The binder covers a patch of the FeoA-like domain-containing protein, a ferrous iron transporter component from Asgard archaea, where helices lie beside strands and their connecting loops. The binder is a 122-residue nanobody, numbered sequentially along its chain. All structures and changes in binding described here are computed, and none has been confirmed by measurement.

Target sequence: MKQLLLLIDIDENKIVLVKEISAGYKAQRFLADLGIHEGERIRVTKNDVGPVIVEVKGTRVAIGRGLAIKVKVLLEE

Starting nanobody: QVQLVESGGGSVQPGGSLRLSCVVSGYTDNNYSVGWFRQVPGKGLEWVSGISISSGTTYYADSVKGRFTISQDNAKNTVYLQMNSLKPEDTAMYYCAATDDPDFDFGIFPYWGKGTQVTVSS

In silico complex, binder last:
């Protein structure tokens, strides 16, 4: 069984399934409008220092680290 | 709609300086943040610097601290990246990106420019 992880901890070039976003309503709505919501797959393209950079539906999005610690995901190998 | 246009890239020798500009349109107030990112050949995209437009708080990756300075001129809706003491490893396509959140750490950056090339070589 795959463990629930935080987006901030996901290595470069991994695809993850979004399971939970514990941010406020405004942040959740904005993420969902970009396709980042429970049940969606995103690819982490860079996660070293500064904002976490992801790709969702071919679109580049950078997510501040304070928010990335509130996004729970499953690693999909 | 939010649009960002980068300029100021070019070729310089090691130790040289360049100033990049990012003109931001589409915001009606200062409740946003801007980040500079770069695409290093073979290394992917990485974050460089950021600024909260409302507070003026600045942020830097360790690799550029002391060499790069981010600043703003809100009368011109422009964010600058002054790059000094440039090294060959600073060679990259530089992008600015924006978020609707004045708190940079909680920002979601969906708005990106097309990039400006910086090349540092002898």
């Amino acid at each position: 069984m795959k463990q629930l992880l935080l987006l901030i901890d996901i290595d470069e070039n991994k695809i993850v399934l979004v399971k939970e976003i514990s941010a406020g309503y405004k942040a959740q709505r904005f993420l969902a409008d970009l396709g980042i919501h429970e049940g969606e797959r995103i690819r982490v393209t860079k996660n070293d220092v500064g904002p976490v950079i992801v790709e969702v539906k071919g679109t580049r999005v950078a997510i501040g680290r304070g928010l990335a610690i509130k996004v729970k995901v499953l690693l999909e190998e | 709609q939010v649009q960002l246009v980068e300029s100021g890239g070019g070729s310089v020798q090691p130790g040289g300086s360049l100033r990049l500009s990012c003109v931001v349109s589409g915001y009606t107030d200062n409740n946003y943040s801007v980040g500079w990112f770069r695409q290093v050949p073979g290394k992917g995209l990485e974050w460089v610097s950021g600024i909260s437009i409302s507070s003026g708080t600045t942020y830097y990756a360790d690799s550029v601290k002391g060499r790069f300075t981010i600043s703003q001129d809100n009368a011109k809706n422009t964010v600058y990246l002054q790059m000094n003491s440039l090294k060959p490893e600073d060679t990259a396509m530089y992008y600015c990106a924006a978020t609707d959140d004045p708190d940079f750490d909680f920002g979601i950056f969906p708005y990106w420019g097309k990039g400006t090339q910086v090349t540092v070589s002898s």

At the start, the binder's framework residues Phe37, Leu45, Trp47 and Trp112 cover the target's Val49 to Pro51 loop and its strand residues Ile53, Arg60 and Ala62. The binder's CDR3 loop forms backbone hydrogen bonds with the target's Ala62, Gly64, Arg65 and Gly66, and reaches its helical residues Phe30, Leu31, Leu34 and Leu67. Each round alters the parent, the best design so far. All changes are in the binder, in CDR3 unless stated.

Round 1 puts valine in place of Asp100, which only grazes the target's Phe30, and tryptophan in place of Phe109, which rests on the target's Ala62 and shares a backbone hydrogen bond with it. With both changes, the prediction is tighter binding, and this design becomes the parent. Val100 settles against Phe30, while Trp109 keeps the Ala62 contacts and extends to the target's Pro51. Both probably bury more nonpolar surface, but their contributions cannot be separated.

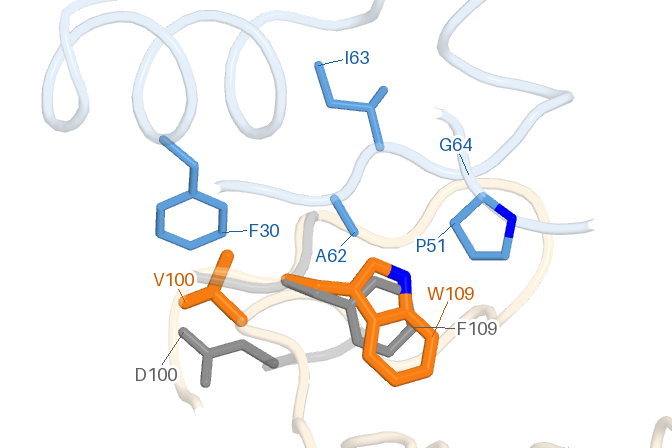
Valine in place of Asp100 and tryptophan in place of Phe109 near the target's Phe30, Pro51 and Ala62, with old side chains gray, new ones orange and target residues blue. Dashes in these pictures mark polar contacts in a single prediction; the discussion ignores those that don't recur across predictions.

Round 2 puts tyrosine in place of Gly107, whose backbone hydrogen bonds to the target's Gly64. Relative to the parent, the predicted interaction is much weaker, and the change is dropped. No reliable binding arrangement emerges, so contacts cannot explain the loss. The loop, with its present neighboring residues, may not accommodate a large ring here.

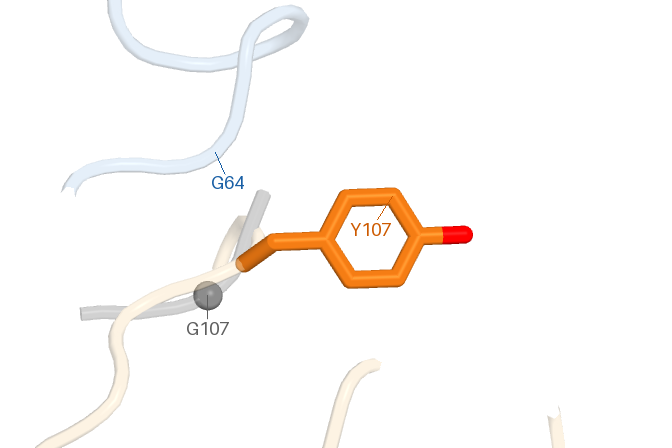
Tyrosine in place of Gly107, with the target's Gly64.

Round 3 puts asparagine in place of Val100, which lies against the target's Phe30. The model suggests that this greatly hinders recognition, and the parent stays. The variant cannot be placed on the target with confidence. A polar amide is plausibly a poorer partner than valine for an aromatic ring, although the starting design does find a pose with aspartate here.

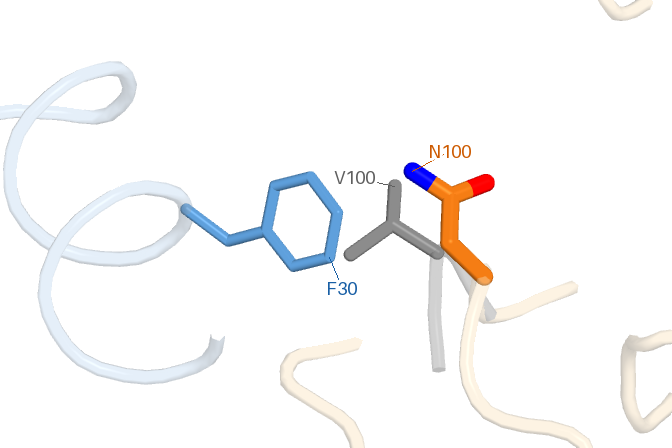
Asparagine in place of Val100, laid onto the earlier design's pose beside the target's Phe30.

Round 4 puts glutamate in place of Asp105, isoleucine in place of Phe106 and aspartate in place of Gly107. The old residues, respectively, bond through the backbone to the target's Arg65 and Gly66, cover Gly66, and bond to Gly64. The variant is predicted to be far inferior to the parent and is set aside. Its position on the target is uncertain, and no single change can be blamed.

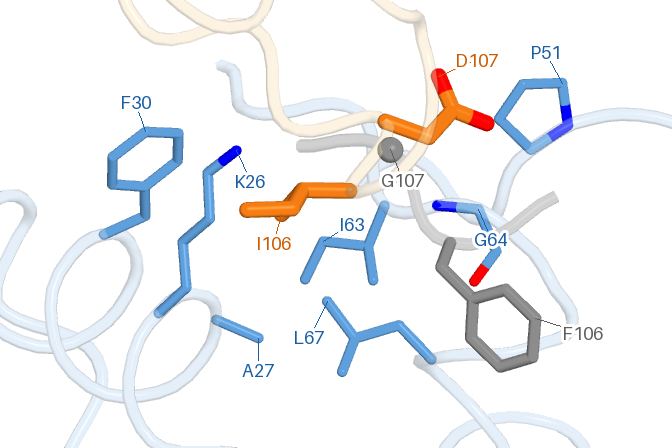
Isoleucine in place of Phe106 and aspartate in place of Gly107, near the target's Phe30, Gly64 and Leu67.

Round 5 puts glutamine in place of Phe104, which leans on the target's Pro51. This severely impairs computed binding, so phenylalanine is retained. No dependable complex results. Aromatic rings stack well against proline, and a flexible polar side chain may fail to replace that contact or to support the loop's shape.

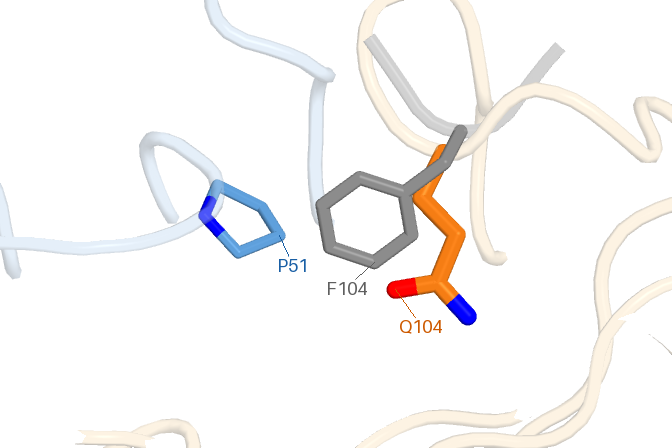
Glutamine in place of Phe104, with the target's Pro51.

Round 6 puts isoleucine in place of Val34, a CDR1 residue with no lasting target contact, and tyrosine in place of Ile108, which sits among the target's Ala27, Phe30, Leu31 and Leu67. Much looser binding is expected, and the pair is discarded. The model gives no trustworthy pose. Tyrosine may be too bulky for that nonpolar hollow, though the round does not isolate it.

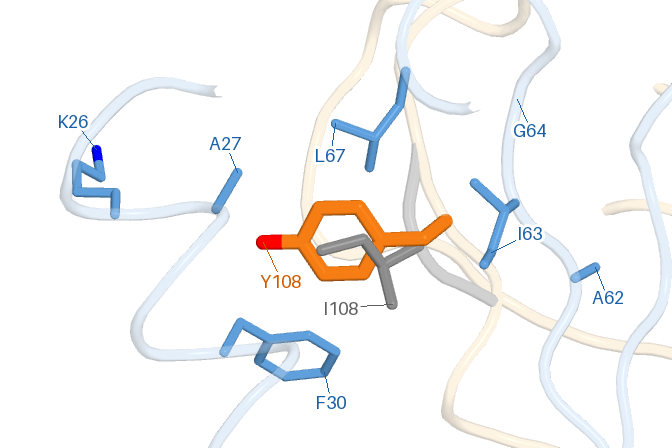
Tyrosine in place of Ile108, near the target's Ala27, Phe30 and Leu67.

Round 7 puts tyrosine in place of Phe104, valine in place of Phe106 and leucine in place of Ile108. The old residues touch the target's Pro51, its Gly66 and the hollow around its Phe30, respectively. The modelled interaction is far weaker than the parent's, and none of the changes is kept. Without a settled pose the cause stays unknown, but even chemically mild changes can evidently be costly together.

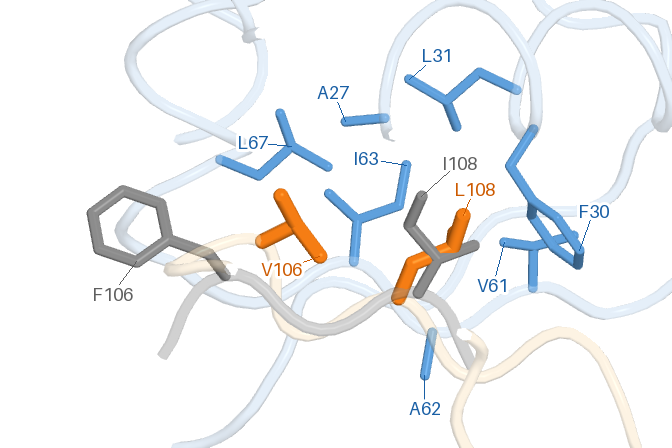
Leucine in place of Ile108 and valine in place of Phe106, near the target's Phe30, Leu31 and Leu67.

Round 8 puts glutamate in place of Phe106, which lies over the target's Gly66. The model suggests that this enhances recognition, and the variant becomes the parent. Glu106 still touches Gly66 and adds a salt bridge to the target's Lys70. An acid probably suits this position because it can pair with a positive charge that phenylalanine leaves unused.

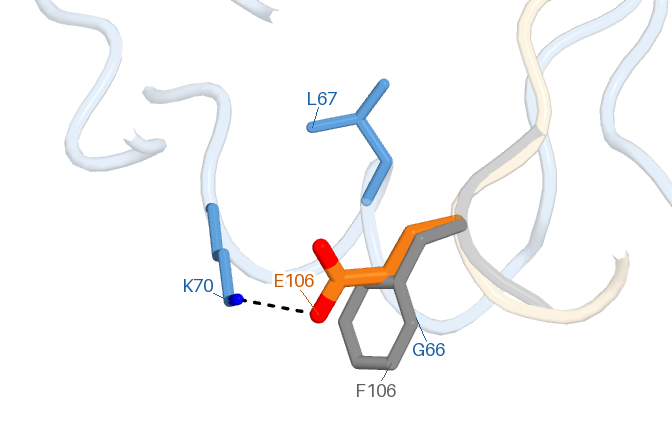
Glutamate in place of Phe106, with the target's Gly66, Leu67 and Lys70.

Round 9 puts threonine in place of Asp105, whose backbone bonds to the target's Arg65 and Gly66. In predicted binding the variant is inferior to the parent, which is retained. Thr105 makes the same backbone bonds, so the contacts do not explain the difference.

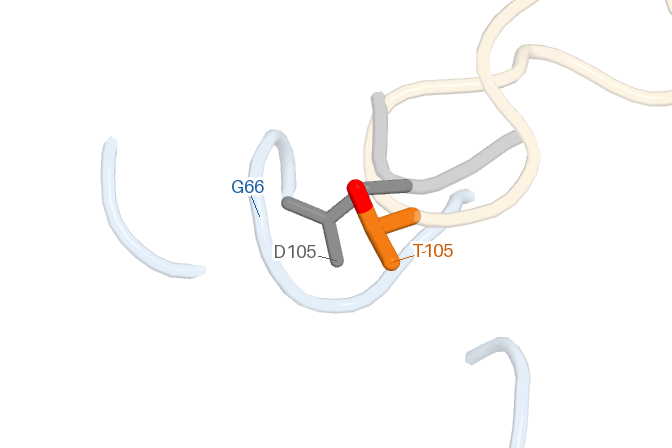
Threonine in place of Asp105, with the target's Gly66.

Round 10 puts glutamate in place of Asp105, serine in place of Gly107 and tyrosine in place of Pro110. The first two old residues bond through the backbone to the target's Arg65, Gly66 and Gly64, and the proline touches its Leu34. Computed binding hardly moves, and the parent stays. The backbone bonds persist, with Glu105 also reaching the target's Leu67. Tyr110 contacts the target's Phe30, Asp33 and Leu34 and hydrogen bonds to Asp33. The binder's Asp101 gains a salt bridge to the target's Lys26, while its Trp112 leaves the target's Arg60. The gains may be offset by that loss or by the looser loop left when proline is removed.

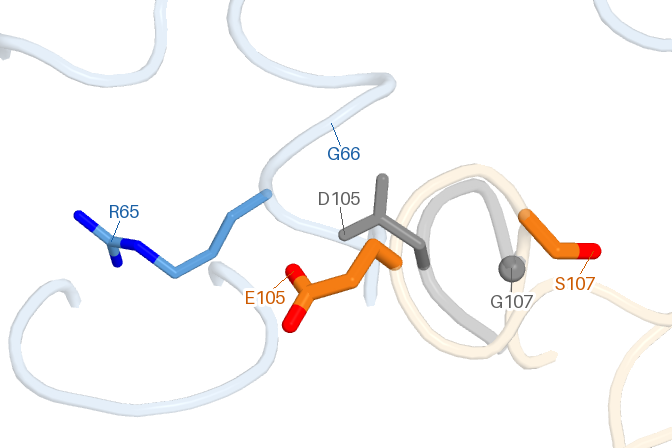
Glutamate in place of Asp105 and serine in place of Gly107, with the target's Arg65 and Gly66.

Round 11 puts threonine in place of Asp105, tyrosine in place of Gly107 and proline in place of Ile108. The first two old residues supply backbone bonds to the target's Gly64 to Gly66 stretch, and the isoleucine touches its Ala27, Phe30, Leu31 and Leu67. Tighter binding is predicted, and all three changes are carried forward. Thr105 bonds to the target's Gly66 and Leu67. Tyr107 keeps the Gly64 bond and lies along the target's Lys26, Ala27 and Phe30, while Pro108 meets its Phe30, Leu31, Leu34 and Leu67. The binder's Pro110 shifts from Leu34 to Phe30, and its Gln39 hydrogen bonds to the target's Arg60 as Trp112 loses that contact.

Thr105 and Tyr107 each lowered predicted binding when introduced alone, so context matters. Proline may shape the loop and free room near Ala27 for the tyrosine, but it is not tested alone, and Glu106 has also arrived since round 2.

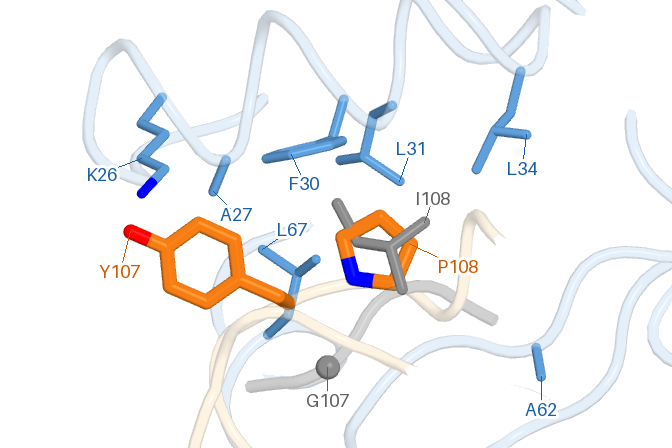
Proline in place of Ile108 and tyrosine in place of Gly107, near the target's Lys26, Ala27, Phe30, Leu31 and Leu34.

Round 12 puts isoleucine in place of Val34 in CDR1 and serine in place of Asp101. Neither old residue touches the target consistently. The predicted interaction is stronger, and this design becomes the parent. The new residues also make no lasting target contact, although the binder's Thr105 regains a backbone bond to the target's Arg65 and its Tyr107 leaves the target's Phe30. The benefit is probably indirect, perhaps through the binder's internal packing or loop shape.

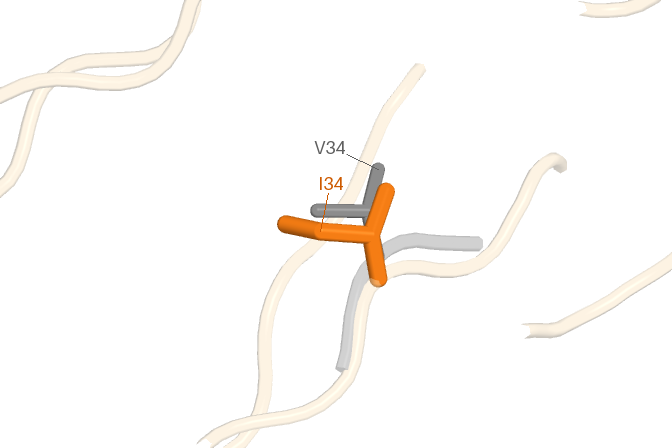
Isoleucine in place of Val34, with no target residue close enough to draw.

Round 13 puts tryptophan in place of Thr105, whose backbone bonds to the target's Arg65, Gly66 and Leu67. The model suggests enhanced recognition, and the change is kept. Trp105 preserves those bonds and lays its ring against the target's Gly50, Pro51 and Arg65, while the binder's Pro110 regains the target's Leu34. The broad indole likely covers surface that the smaller side chains leave open.

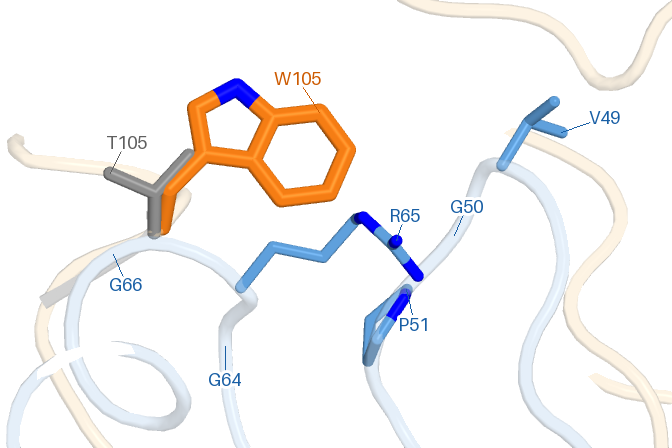
Tryptophan in place of Thr105, near the target's Gly50, Pro51 and Arg65.

Round 14 puts aspartate in place of Trp105, removing the ring that spans the target's Gly50, Pro51 and Arg65. The variant is expected to bind less well than the parent and is dropped. Asp105 keeps only the backbone bonds to the target's Gly66 and Leu67. The binder's Val100 also loses the target's Lys26, and its Glu106 loses Gly66, suggesting that the ring helps seat the whole loop.

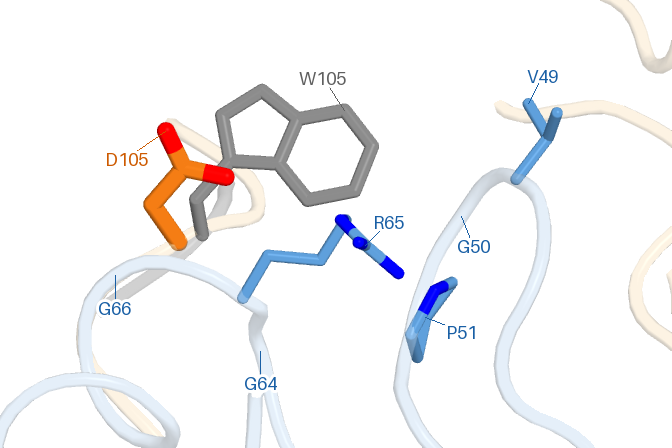
Aspartate in place of Trp105, near the target's Gly50, Pro51 and Arg65.

Round 15 puts tyrosine in place of Val100 and glutamine in place of Trp105. The valine touches the target's Lys26 and Phe30 and has a backbone hydrogen bond to Lys26, and the tryptophan covers its Gly50, Pro51 and Arg65. The pair sharply impairs computed binding and is discarded. Tyr100 keeps both neighbors but loses the hydrogen bond. Gln105 bonds to the target's backbone at Arg65, Gly66 and Leu67 without replacing the ring's contacts. The binder's Tyr107 gains Phe30, but its Glu106 leaves Gly66 and its Pro110 leaves the target's Leu34. Given round 14, losing the indole probably accounts for part of the decline.

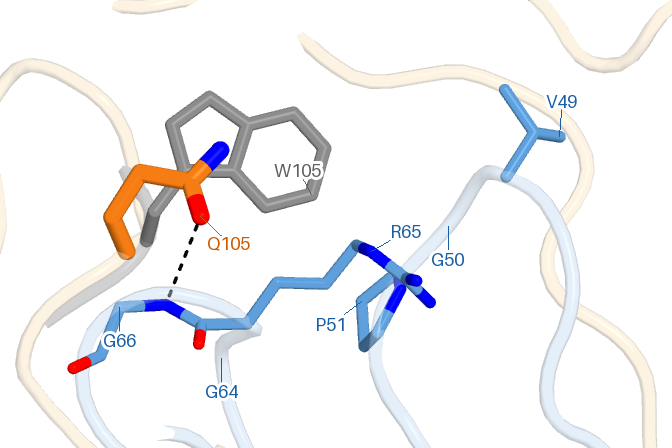
Glutamine in place of Trp105, near the target's Pro51, Arg65 and Gly66.

Round 16 puts alanine in place of Pro110, which rests against the target's Phe30 and Leu34. Much looser binding is predicted, and proline is retained. Ala110 only brushes Leu34, and the binder's Val100 loses the target's Lys26, although its Tyr107 gains Phe30. Alanine is probably too small to cover this helix face, which the larger tyrosine reaches in round 10, and it also restrains the backbone less than proline.

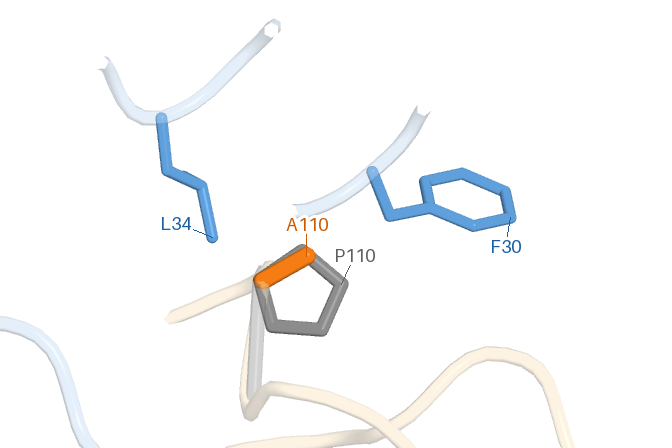
Alanine in place of Pro110, with the target's Phe30 and Leu34.

Round 17 puts leucine in place of Tyr107, which lies along the target's Lys26 and Ala27 and bonds to its Gly64, and leucine in place of Tyr111, which grazes its Phe30. The modelled interaction is weaker, and the parent stays. Leu107 keeps the old contacts and adds Phe30, whereas Leu111 has no consistent contact. The binder's Phe104 regains the target's Pro51, but its Val100 no longer rests against Lys26, and its Glu106 loses both Gly66 and the Lys70 salt bridge. A shift of the loop that breaks this charge pair is a plausible cause, though either change could be responsible.

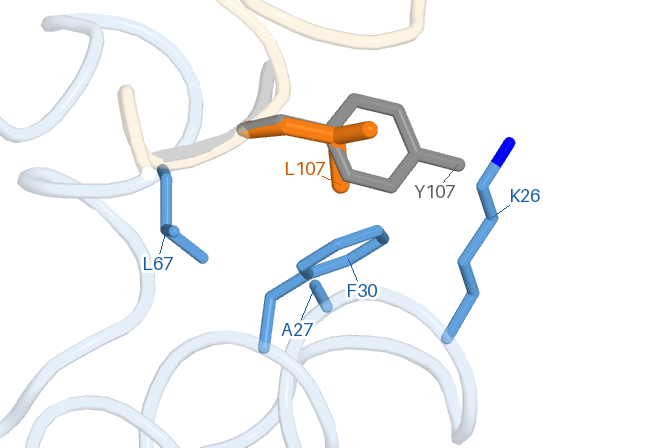
Leucine in place of Tyr107, near the target's Lys26, Ala27 and Phe30.

The best design overall comes from round 13. It carries Ile34, Val100, Ser101, Trp105, Glu106, Tyr107, Pro108 and Trp109, and is predicted to bind far better than the start, with a confidently modelled interface.

Final nanobody: QVQLVESGGGSVQPGGSLRLSCVVSGYTDNNYSIGWFRQVPGKGLEWVSGISISSGTTYYADSVKGRFTISQDNAKNTVYLQMNSLKPEDTAMYYCAATVSPDFWEYPWPYWGKGTQVTVSS

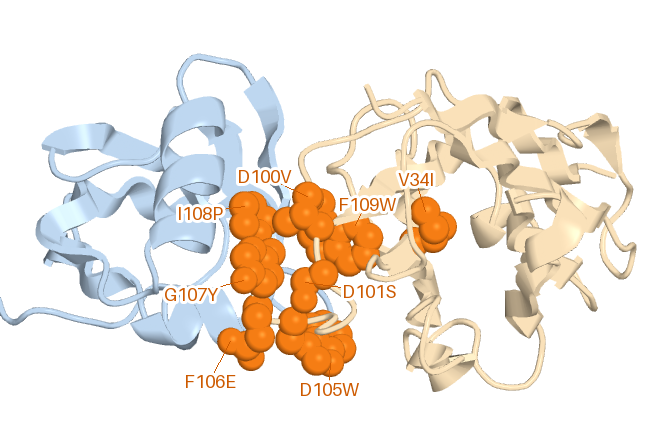
The final complex, with the target pale blue, the binder pale orange and side chains that differ from the start shown as orange spheres.

The predictions favor a binder whose CDR3 backbone, at positions 105, 107 and 109, hydrogen bonds along the target's Ala62 to Leu67 stretch. They favor broad aromatic rings over the target's Pro51, from Trp105 and Trp109, and an acid at binder position 106 to meet the target's Lys70. The helical face around the target's Phe30 suits the compact nonpolar Val100, Pro108 and Pro110, with Tyr107 alongside, which is favored only in combination with its new neighbors. The binder's framework, never varied here, completes the interface: Phe37, Leu45, Trp47 and Trp112 cover the target's loop and strands, while Gln39 and Glu46 pair with the target's Arg60 and Lys46.

The predictions argue against asparagine at binder position 100, glutamine at 104, exchanging Trp105 for a smaller polar residue, and trimming Pro110 to alanine. Bulk at 107 or 108 appears risky unless the adjoining loop residues leave room for it.